Q: The target is the Smg protein homolog from Betaproteobacteria, or possibly one domain of it: MFEVLVYMFENYFESDIHPDHETLSKELFAAGFDQEDINGAFDWYSALESMSEESDAQLGTAGIRIYSEAETKRLSADSLSFMMFLEQAKVLTPAQRELVIDRAMALSQPEVGLEETRWIVLMALWNQDKANDYLFVEDAMFNDNRPTLH

The starting design is a 92-residue minibinder: SRKLSREETEEHLNRLQAVIEELRRPGYDPDEKMRAVTALLLHFGQPGLLLDFLTQLADAHAAGFSPEQFRQKQIASIEEAMEEIREAARRN

A model of the two together, with the target as the first chain:
Amino acid sequence: MFEVLVYMFENYFESDIHPDHETLSKELFAAGFDQEDINGAFDWYSALESMSEESDAQLGTAGIRIYSEAETKRLSADSLSFMMFLEQAKVLTPAQRELVIDRAMALSQPEVGLEETRWIVLMALWNQDKANDYLFVEDAMFNDNRPTLH
Amino acid sequence: SRKLSREETEEHLNRLQAVIEELRRPGYDPDEKMRAVTALLLHFGQPGLLLDFLTQLADAHAAGFSPEQFRQKQIASIEEAMEEIREAARRN
């Protein structure tokens, strides 16, 4: 499943290519992925997009995050340490941190390492930035006499 | 995907130079520098650059590099990439 997500990002999403669901499924199958992994990847990415929209509407909590036993078994110590560092550096918001954890736990693999975690962080930041860049540019270009929101 | 035009190559080099200038800016709040570089890379719409930055940041964090060691390593890496881009542009 994770390999399909990376393939989809590199070959379609990074280049802003948006084939329909049926065309994309056929191309992924022709690339050698099995249908279960393809379907899982579609569900995973659809959930990422939906939660990214909800994350913008919800204020996250900046306090210390306590991880469950399930999360600490699935997420490597290096992955957890990296995510805490990114939040401290304000690269991730608390809402984005929760998004990354949720999407990491939804992978089909028994352990999520640092490689997978950096990819999920990239996908989360990229997805949210696309939505925010449109709103920011429109507001700045068409409402120059209004106060800037922080 | 596509070979960059002369103007696109110059824009790419200017973006990388802006990242170097942010890394070199006086002051050493490393958290603020990481946030600023991330914001610049997202603004440029260059996910490959952001992925490279996150990868190097993860490696530096795992290796226990100080913020200053990471900063210097990043500047050197970006300068190397810029020189490779300039050399490729001269051959075209």

How does it sit?

A: All structures and outcomes here are computed, not measured. The binder's third helix lays Pro47, Leu50, Leu51, Leu54, Leu57 and Ala58 along a largely hydrophobic target surface that includes Phe9, Phe82, Phe85, Trp119, Leu122 and Trp126. Binder Thr55 and His61 hydrogen-bond to target Arg118 and Ser81, respectively. The second helix adds contacts through Asp31, Arg35 and Leu42. This design is the first parent, the best so far, against which candidates are judged.

Q: The first candidate changes glycine 45 and glutamine 46 to methionine, and leucine 54 to isoleucine. The first two graze target Trp126, while Leu54 rests on target Val121 and Leu122. What happens?

A: The modelled interaction gets much weaker, with no reliable pose. Losing a flexible loop glycine or putting a beta-branched side chain in the helix could each contribute.

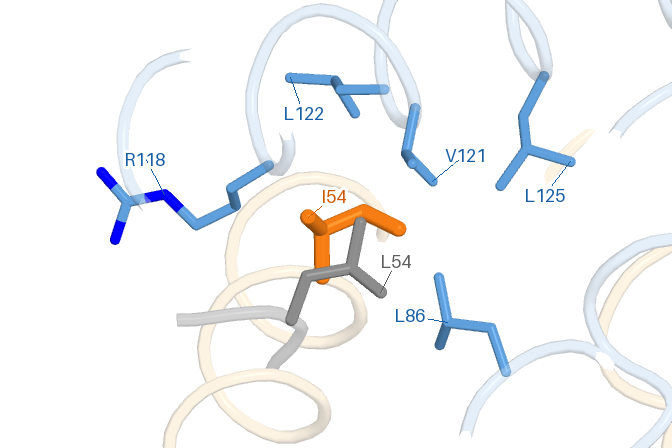
Leucine 54 to isoleucine near target Val121 and Leu122, with the old side chain gray, the new orange and target residues blue. Each close-up shows one of several predicted models, with close polar atoms joined by dashes; only those that persist from model to model count as bonds in the text.

Q: What about arginine 35 to asparagine, glycine 45 to aspartate and proline 47 to methionine? Arg35 touches target Lys90, Gly45 skims Trp126, and Pro47 meets Phe9, Glu14 and Trp126.

A: This weakens the modelled interaction and leaves the placement uncertain. Proline's compact ring may suit that aromatic patch.

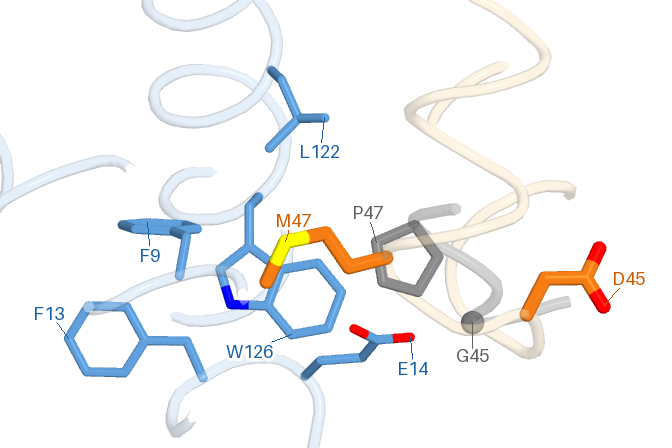
Proline 47 to methionine and glycine 45 to aspartate, with target Phe9, Glu14 and Trp126.

Q: Next come leucine 50 to tyrosine, and leucines 51 and 57 to isoleucine. These leucines lie against target Leu122, Trp119 with Leu122, and Phe85, respectively.

A: The modelled interaction is far weaker, and no dependable pose emerges. All three stay largely hydrophobic, so shape probably matters too.

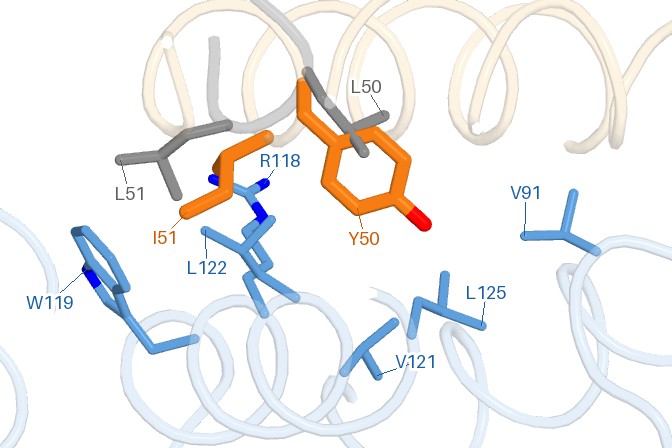
Leucine 51 to isoleucine and leucine 50 to tyrosine, with target Trp119 and Leu122.

Q: And proline 47 to asparagine with leucine 57 to lysine, where the originals cover target Phe9, Glu14 and Trp126, and Phe85?

A: A weaker modelled interaction results, without a clear pose. Both replacements bring polar groups to aromatic surfaces, a likely cost.

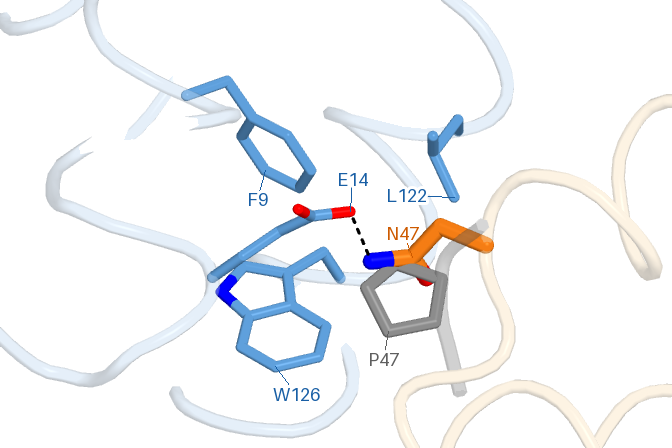
Proline 47 to asparagine, with target Phe9, Glu14 and Trp126.

Q: Take arginine 35 to tyrosine and alanine 58 to methionine. Arg35 leans on target Lys90, and Ala58 on Phe82.

A: The modelled interaction weakens, and the binder has no settled position. There may be little room beyond alanine's methyl group.

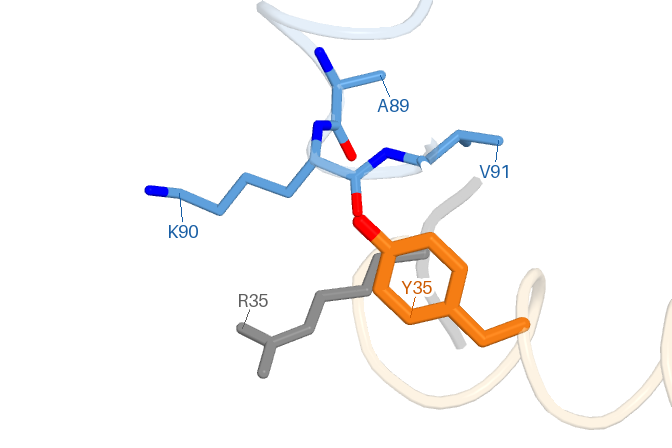
Arginine 35 to tyrosine, overlaid on the parent's pose, with target Ala89, Lys90 and Val91.

Q: What of threonine 38 to isoleucine and leucine 51 to valine? Thr38 brushes target Val91 and Leu125, and Leu51 contacts Trp119 and Leu122.

A: The modelled interaction is about unchanged, so the parent stays. Val51 keeps those partners. In a shifted pose, binder Ile38 and Met34 meet target Val91 and binder Phe70 reaches target Phe85, but His61 loses its hydrogen bond. Gains and losses may cancel.

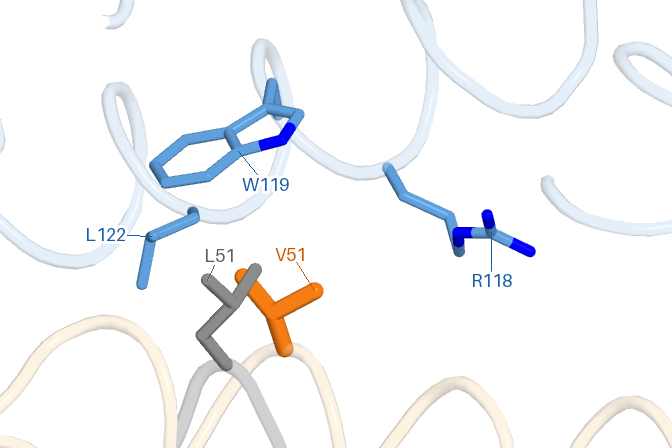
Leucine 51 to valine, with target Arg118, Trp119 and Leu122.

Q: How about leucine 51 to tyrosine and leucine 54 to arginine, which both start against target Leu122, with Trp119 and Val121 alongside?

A: The modelled interaction becomes much weaker, with no trustworthy pose. Burying arginine's charge among hydrophobic residues is a plausible cause.

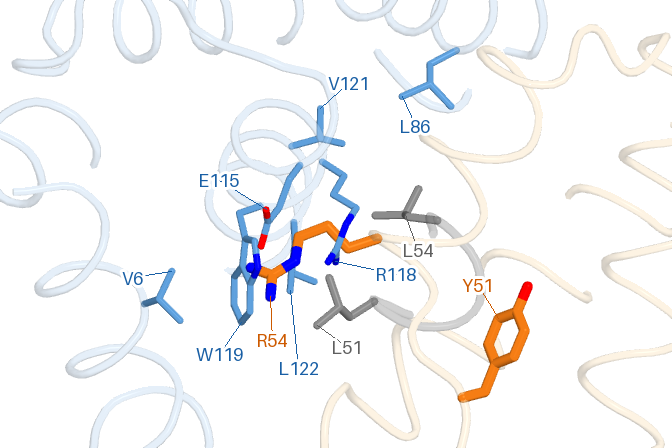
Leucine 54 to arginine and leucine 51 to tyrosine, overlaid on the parent's pose, with target Trp119, Val121 and Leu122.

Q: Those two leucines change again: leucine 51 to glutamate and leucine 54 to methionine, plus glutamine 46 to tryptophan at the edge of target Trp126.

A: It comes out weaker in the model, with the pose unresolved. A carboxylate probably sits poorly against target Trp119 and Leu122.

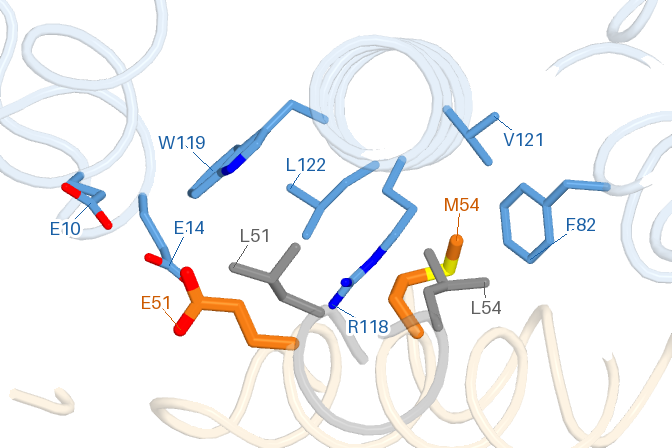
Leucine 54 to methionine and leucine 51 to glutamate, with target Trp119, Val121 and Leu122.

Q: Consider aspartate 31 to serine and leucine 57 to aspartate. The originals touch target Ala89 and Phe85, respectively.

A: The modelled interaction weakens sharply, and no firm pose remains. Aspartate is short, charged and a poor helix former, so it seems ill suited to covering target Phe85.

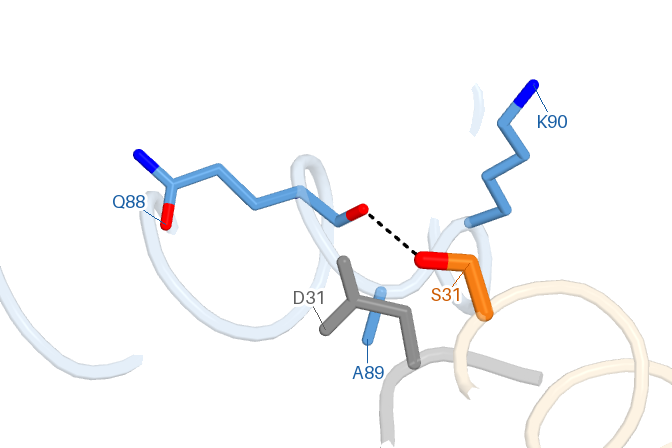
Aspartate 31 to serine, with target Gln88, Ala89 and Lys90.

Q: And glutamine 46 to lysine with proline 47 to serine? Gln46 grazes target Trp126, while Pro47 sits against it, Phe9 and Glu14.

A: The modelled interaction is weaker and the placement unclear. Serine offers those rings little nonpolar surface, which may explain it.

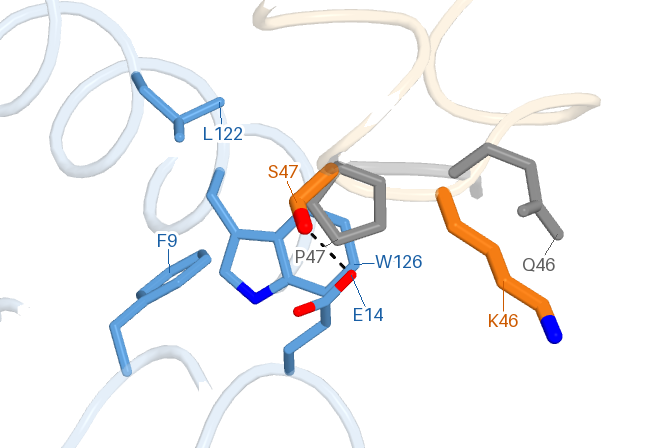
Proline 47 to serine and glutamine 46 to lysine, with target Phe9, Glu14 and Trp126.

Q: Then leucine 50 to lysine and alanine 58 to valine, where the parent touches target Leu122 and Phe82, respectively?

A: The result is a far weaker modelled interaction, lacking a reliable pose. Charge beside target Leu122 and crowding at Phe82 are both possible causes.

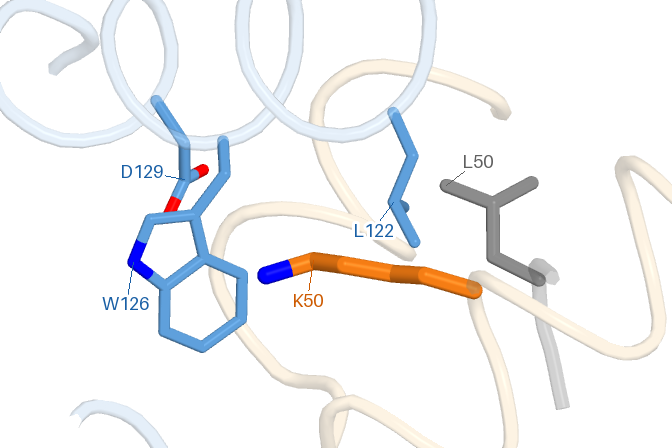
Leucine 50 to lysine, with target Leu122, Trp126 and Asp129.

Q: What about aspartate 31 to asparagine and glutamine 46 to histidine? Asp31 rests on target Ala89, and Gln46 skims Trp126.

A: The modelled interaction gets much stronger, and this becomes the parent. Asn31 keeps target Ala89, and His46 grazes Glu14. The pose shifts: binder Met34 gains target Phe85 and Val91, and binder His43 gains target Tyr134, while Leu50's packing and His61's hydrogen bond go. Removing a negative charge near an acidic target may help, but neither replacement is isolated.

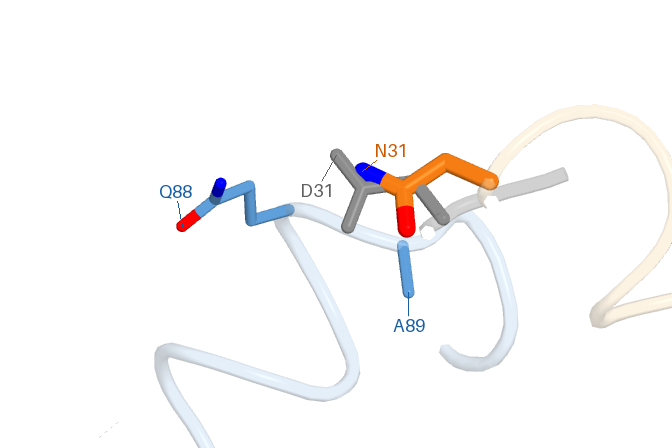
Aspartate 31 to asparagine, with target Gln88 and Ala89.

Q: Now take proline 30 to arginine, alanine 36 to glutamate and glutamine 74 to methionine. Only Ala36 touches the target, lightly, at Asp144.

A: The modelled interaction strengthens, and all three are carried forward. Arg30 brushes target Phe85, while the other two make no lasting contact. Binder Arg35 now hydrogen-bonds to the backbone of target Ala89 and meets Val91. Binder Leu50 regains target Leu122, and His43 leaves Tyr134. The benefit looks indirect.

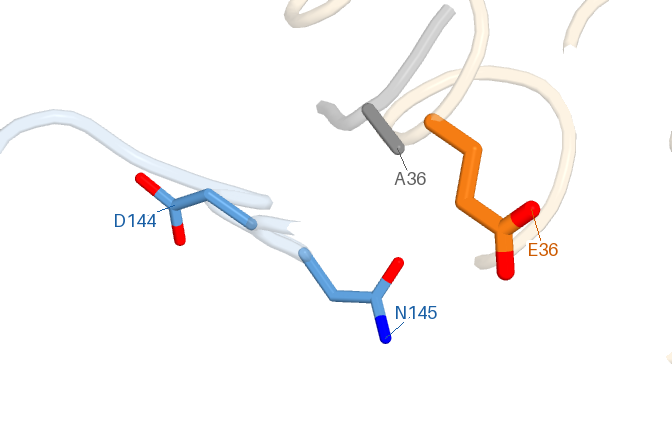
Alanine 36 to glutamate, with target Asp144 and Asn145.

Q: And asparagine 31 to isoleucine, leucine 57 to tyrosine and alanine 58 to isoleucine? Asn31 meets target Ala89, Leu57 meets Phe85, and Ala58 meets Phe82 and Phe85.

A: The modelled interaction gets far weaker. Each position keeps its partners and Ile31 adds target Lys90, but the pose moves. Binder Met34 and Arg35 lose target Val91, and Arg35's hydrogen bond disappears. Added bulk may push the second helix out of place.

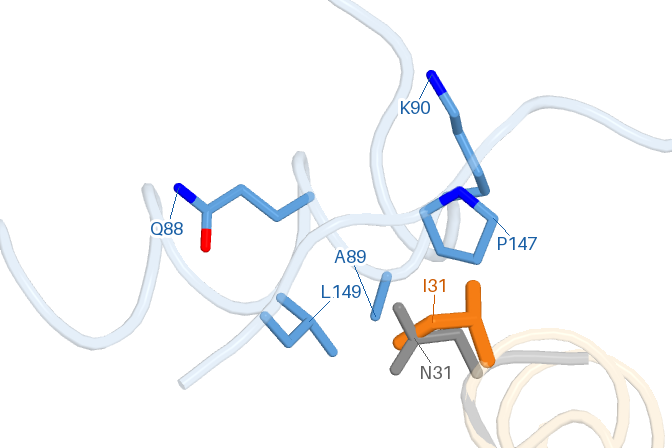
Asparagine 31 to isoleucine, with the parent overlaid on the new pose, near target Ala89 and Lys90.

Q: What about glycine 48 to leucine and threonine 55 to serine? Gly48 only grazes target Glu14, and Thr55 lies against Arg118.

A: A stronger modelled interaction makes this the parent. Leu48 reaches target Phe9, Glu14 and Trp119, and Ser55 keeps Arg118. Leucine probably fills empty space and steadies the helix, though serine may contribute.

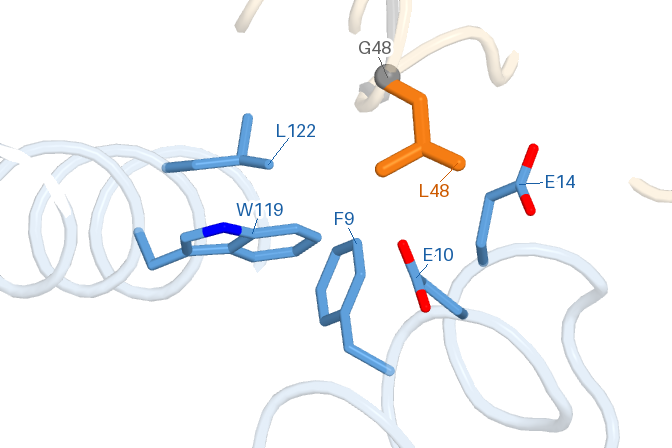
Glycine 48 to leucine, with target Phe9, Glu14 and Trp119.

Q: From those new contacts, try leucine 48 to phenylalanine, along with leucine 50 to glutamate, where the parent touches target Leu122.

A: The modelled interaction weakens. Phe48 adds target Glu10 and Leu122, but Glu50 only skims Leu122 and Leu125. Lost hydrophobic packing at position 50 may outweigh the ring's wider reach.

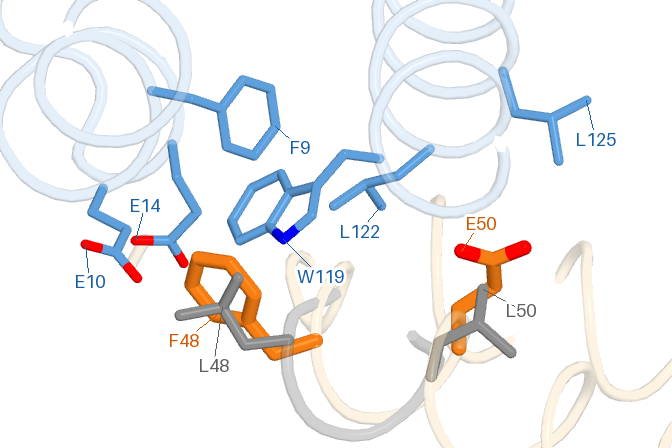
Leucine 48 to phenylalanine and leucine 50 to glutamate, with target Phe9, Trp119 and Leu122.

Q: Consider asparagine 31 to glutamine, leucine 51 to phenylalanine and phenylalanine 70 to leucine. Asn31 touches target Ala89, Leu51 touches Arg118, Trp119 and Leu122, and Phe70 touches Phe85.

A: The modelled interaction stays about level, so the parent remains. Gln31 and Phe51 keep their partners, Leu70 loses steady contact, and binder Pro47 leaves target Leu122. Position 51 seems to accept hydrophobic side chains of different sizes.

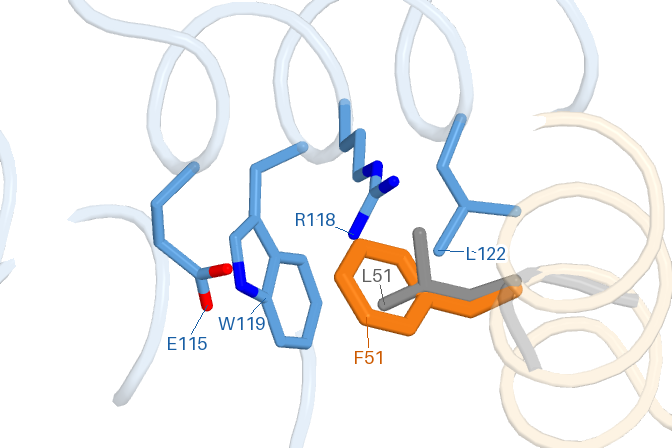
Leucine 51 to phenylalanine, with target Arg118, Trp119 and Leu122.

Q: And arginine 2 to threonine, arginine 30 to alanine and leucine 54 to methionine? The arginines brush target Glu14 and Phe85, and Leu54 now rests on Leu86 and Val91.

A: Little changes in the modelled interaction, and the parent stands. Thr2 and Ala30 make no steady contact. Met54 keeps target Leu86 and trades Val91 for Val121 and Leu125, apparently a comparable hydrophobic fit.

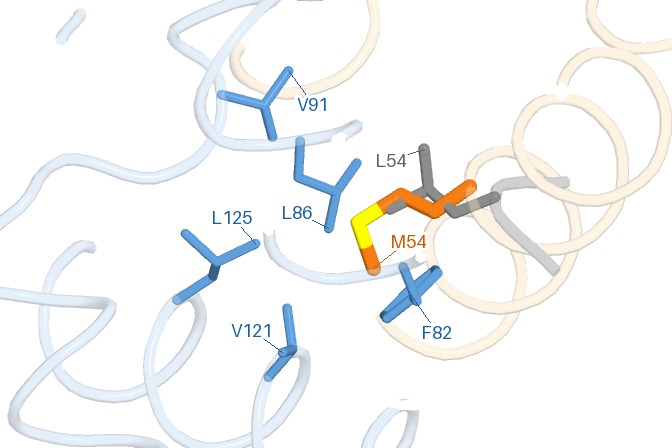
Leucine 54 to methionine, with target Leu86, Val91, Val121 and Leu125.

Q: Which design is best overall?

A: The one carrying Arg30, Asn31, Glu36, His46, Leu48, Ser55 and Met74, whose modelled interaction is far stronger than the start's: SRKLSREETEEHLNRLQAVIEELRRPGYDRNEKMREVTALLLHFGHPLLLLDFLSQLADAHAAGFSPEQFRQKMIASIEEAMEEIREAARRN

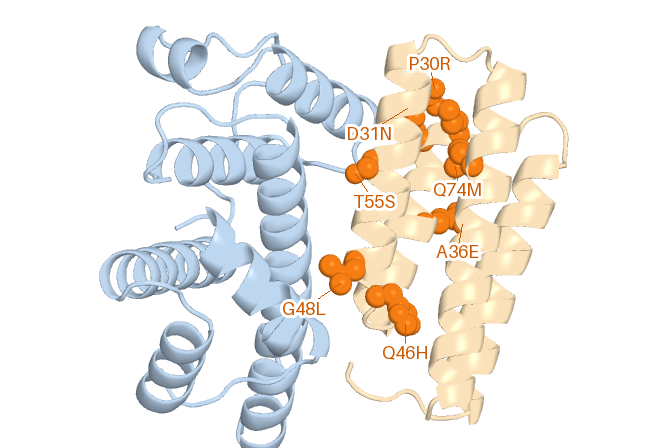
The final complex, with the target pale blue, the binder pale orange and changed side chains as orange spheres.

Q: What does this target want from a binder?

A: The predictions favor a hydrophobic helical face. That means Pro47 and Leu48 by target Phe9, leucines 50 and 51 on Leu122, leucine or methionine at 54 by Leu86, and Leu57 and a small Ala58 by Phe85. From the second helix, they favor Met34 and Leu42 for packing, a neutral amide at 31, and Arg35 bonded to the backbone of target Ala89. Binder Asp59 adds a salt bridge to target Arg118.

They disfavor charge at 50, 51, 54 and 57, extra bulk at 58, and replacing Pro47 or Arg35. Because the replacements all come in groups, these preferences are inferences from recurring patterns.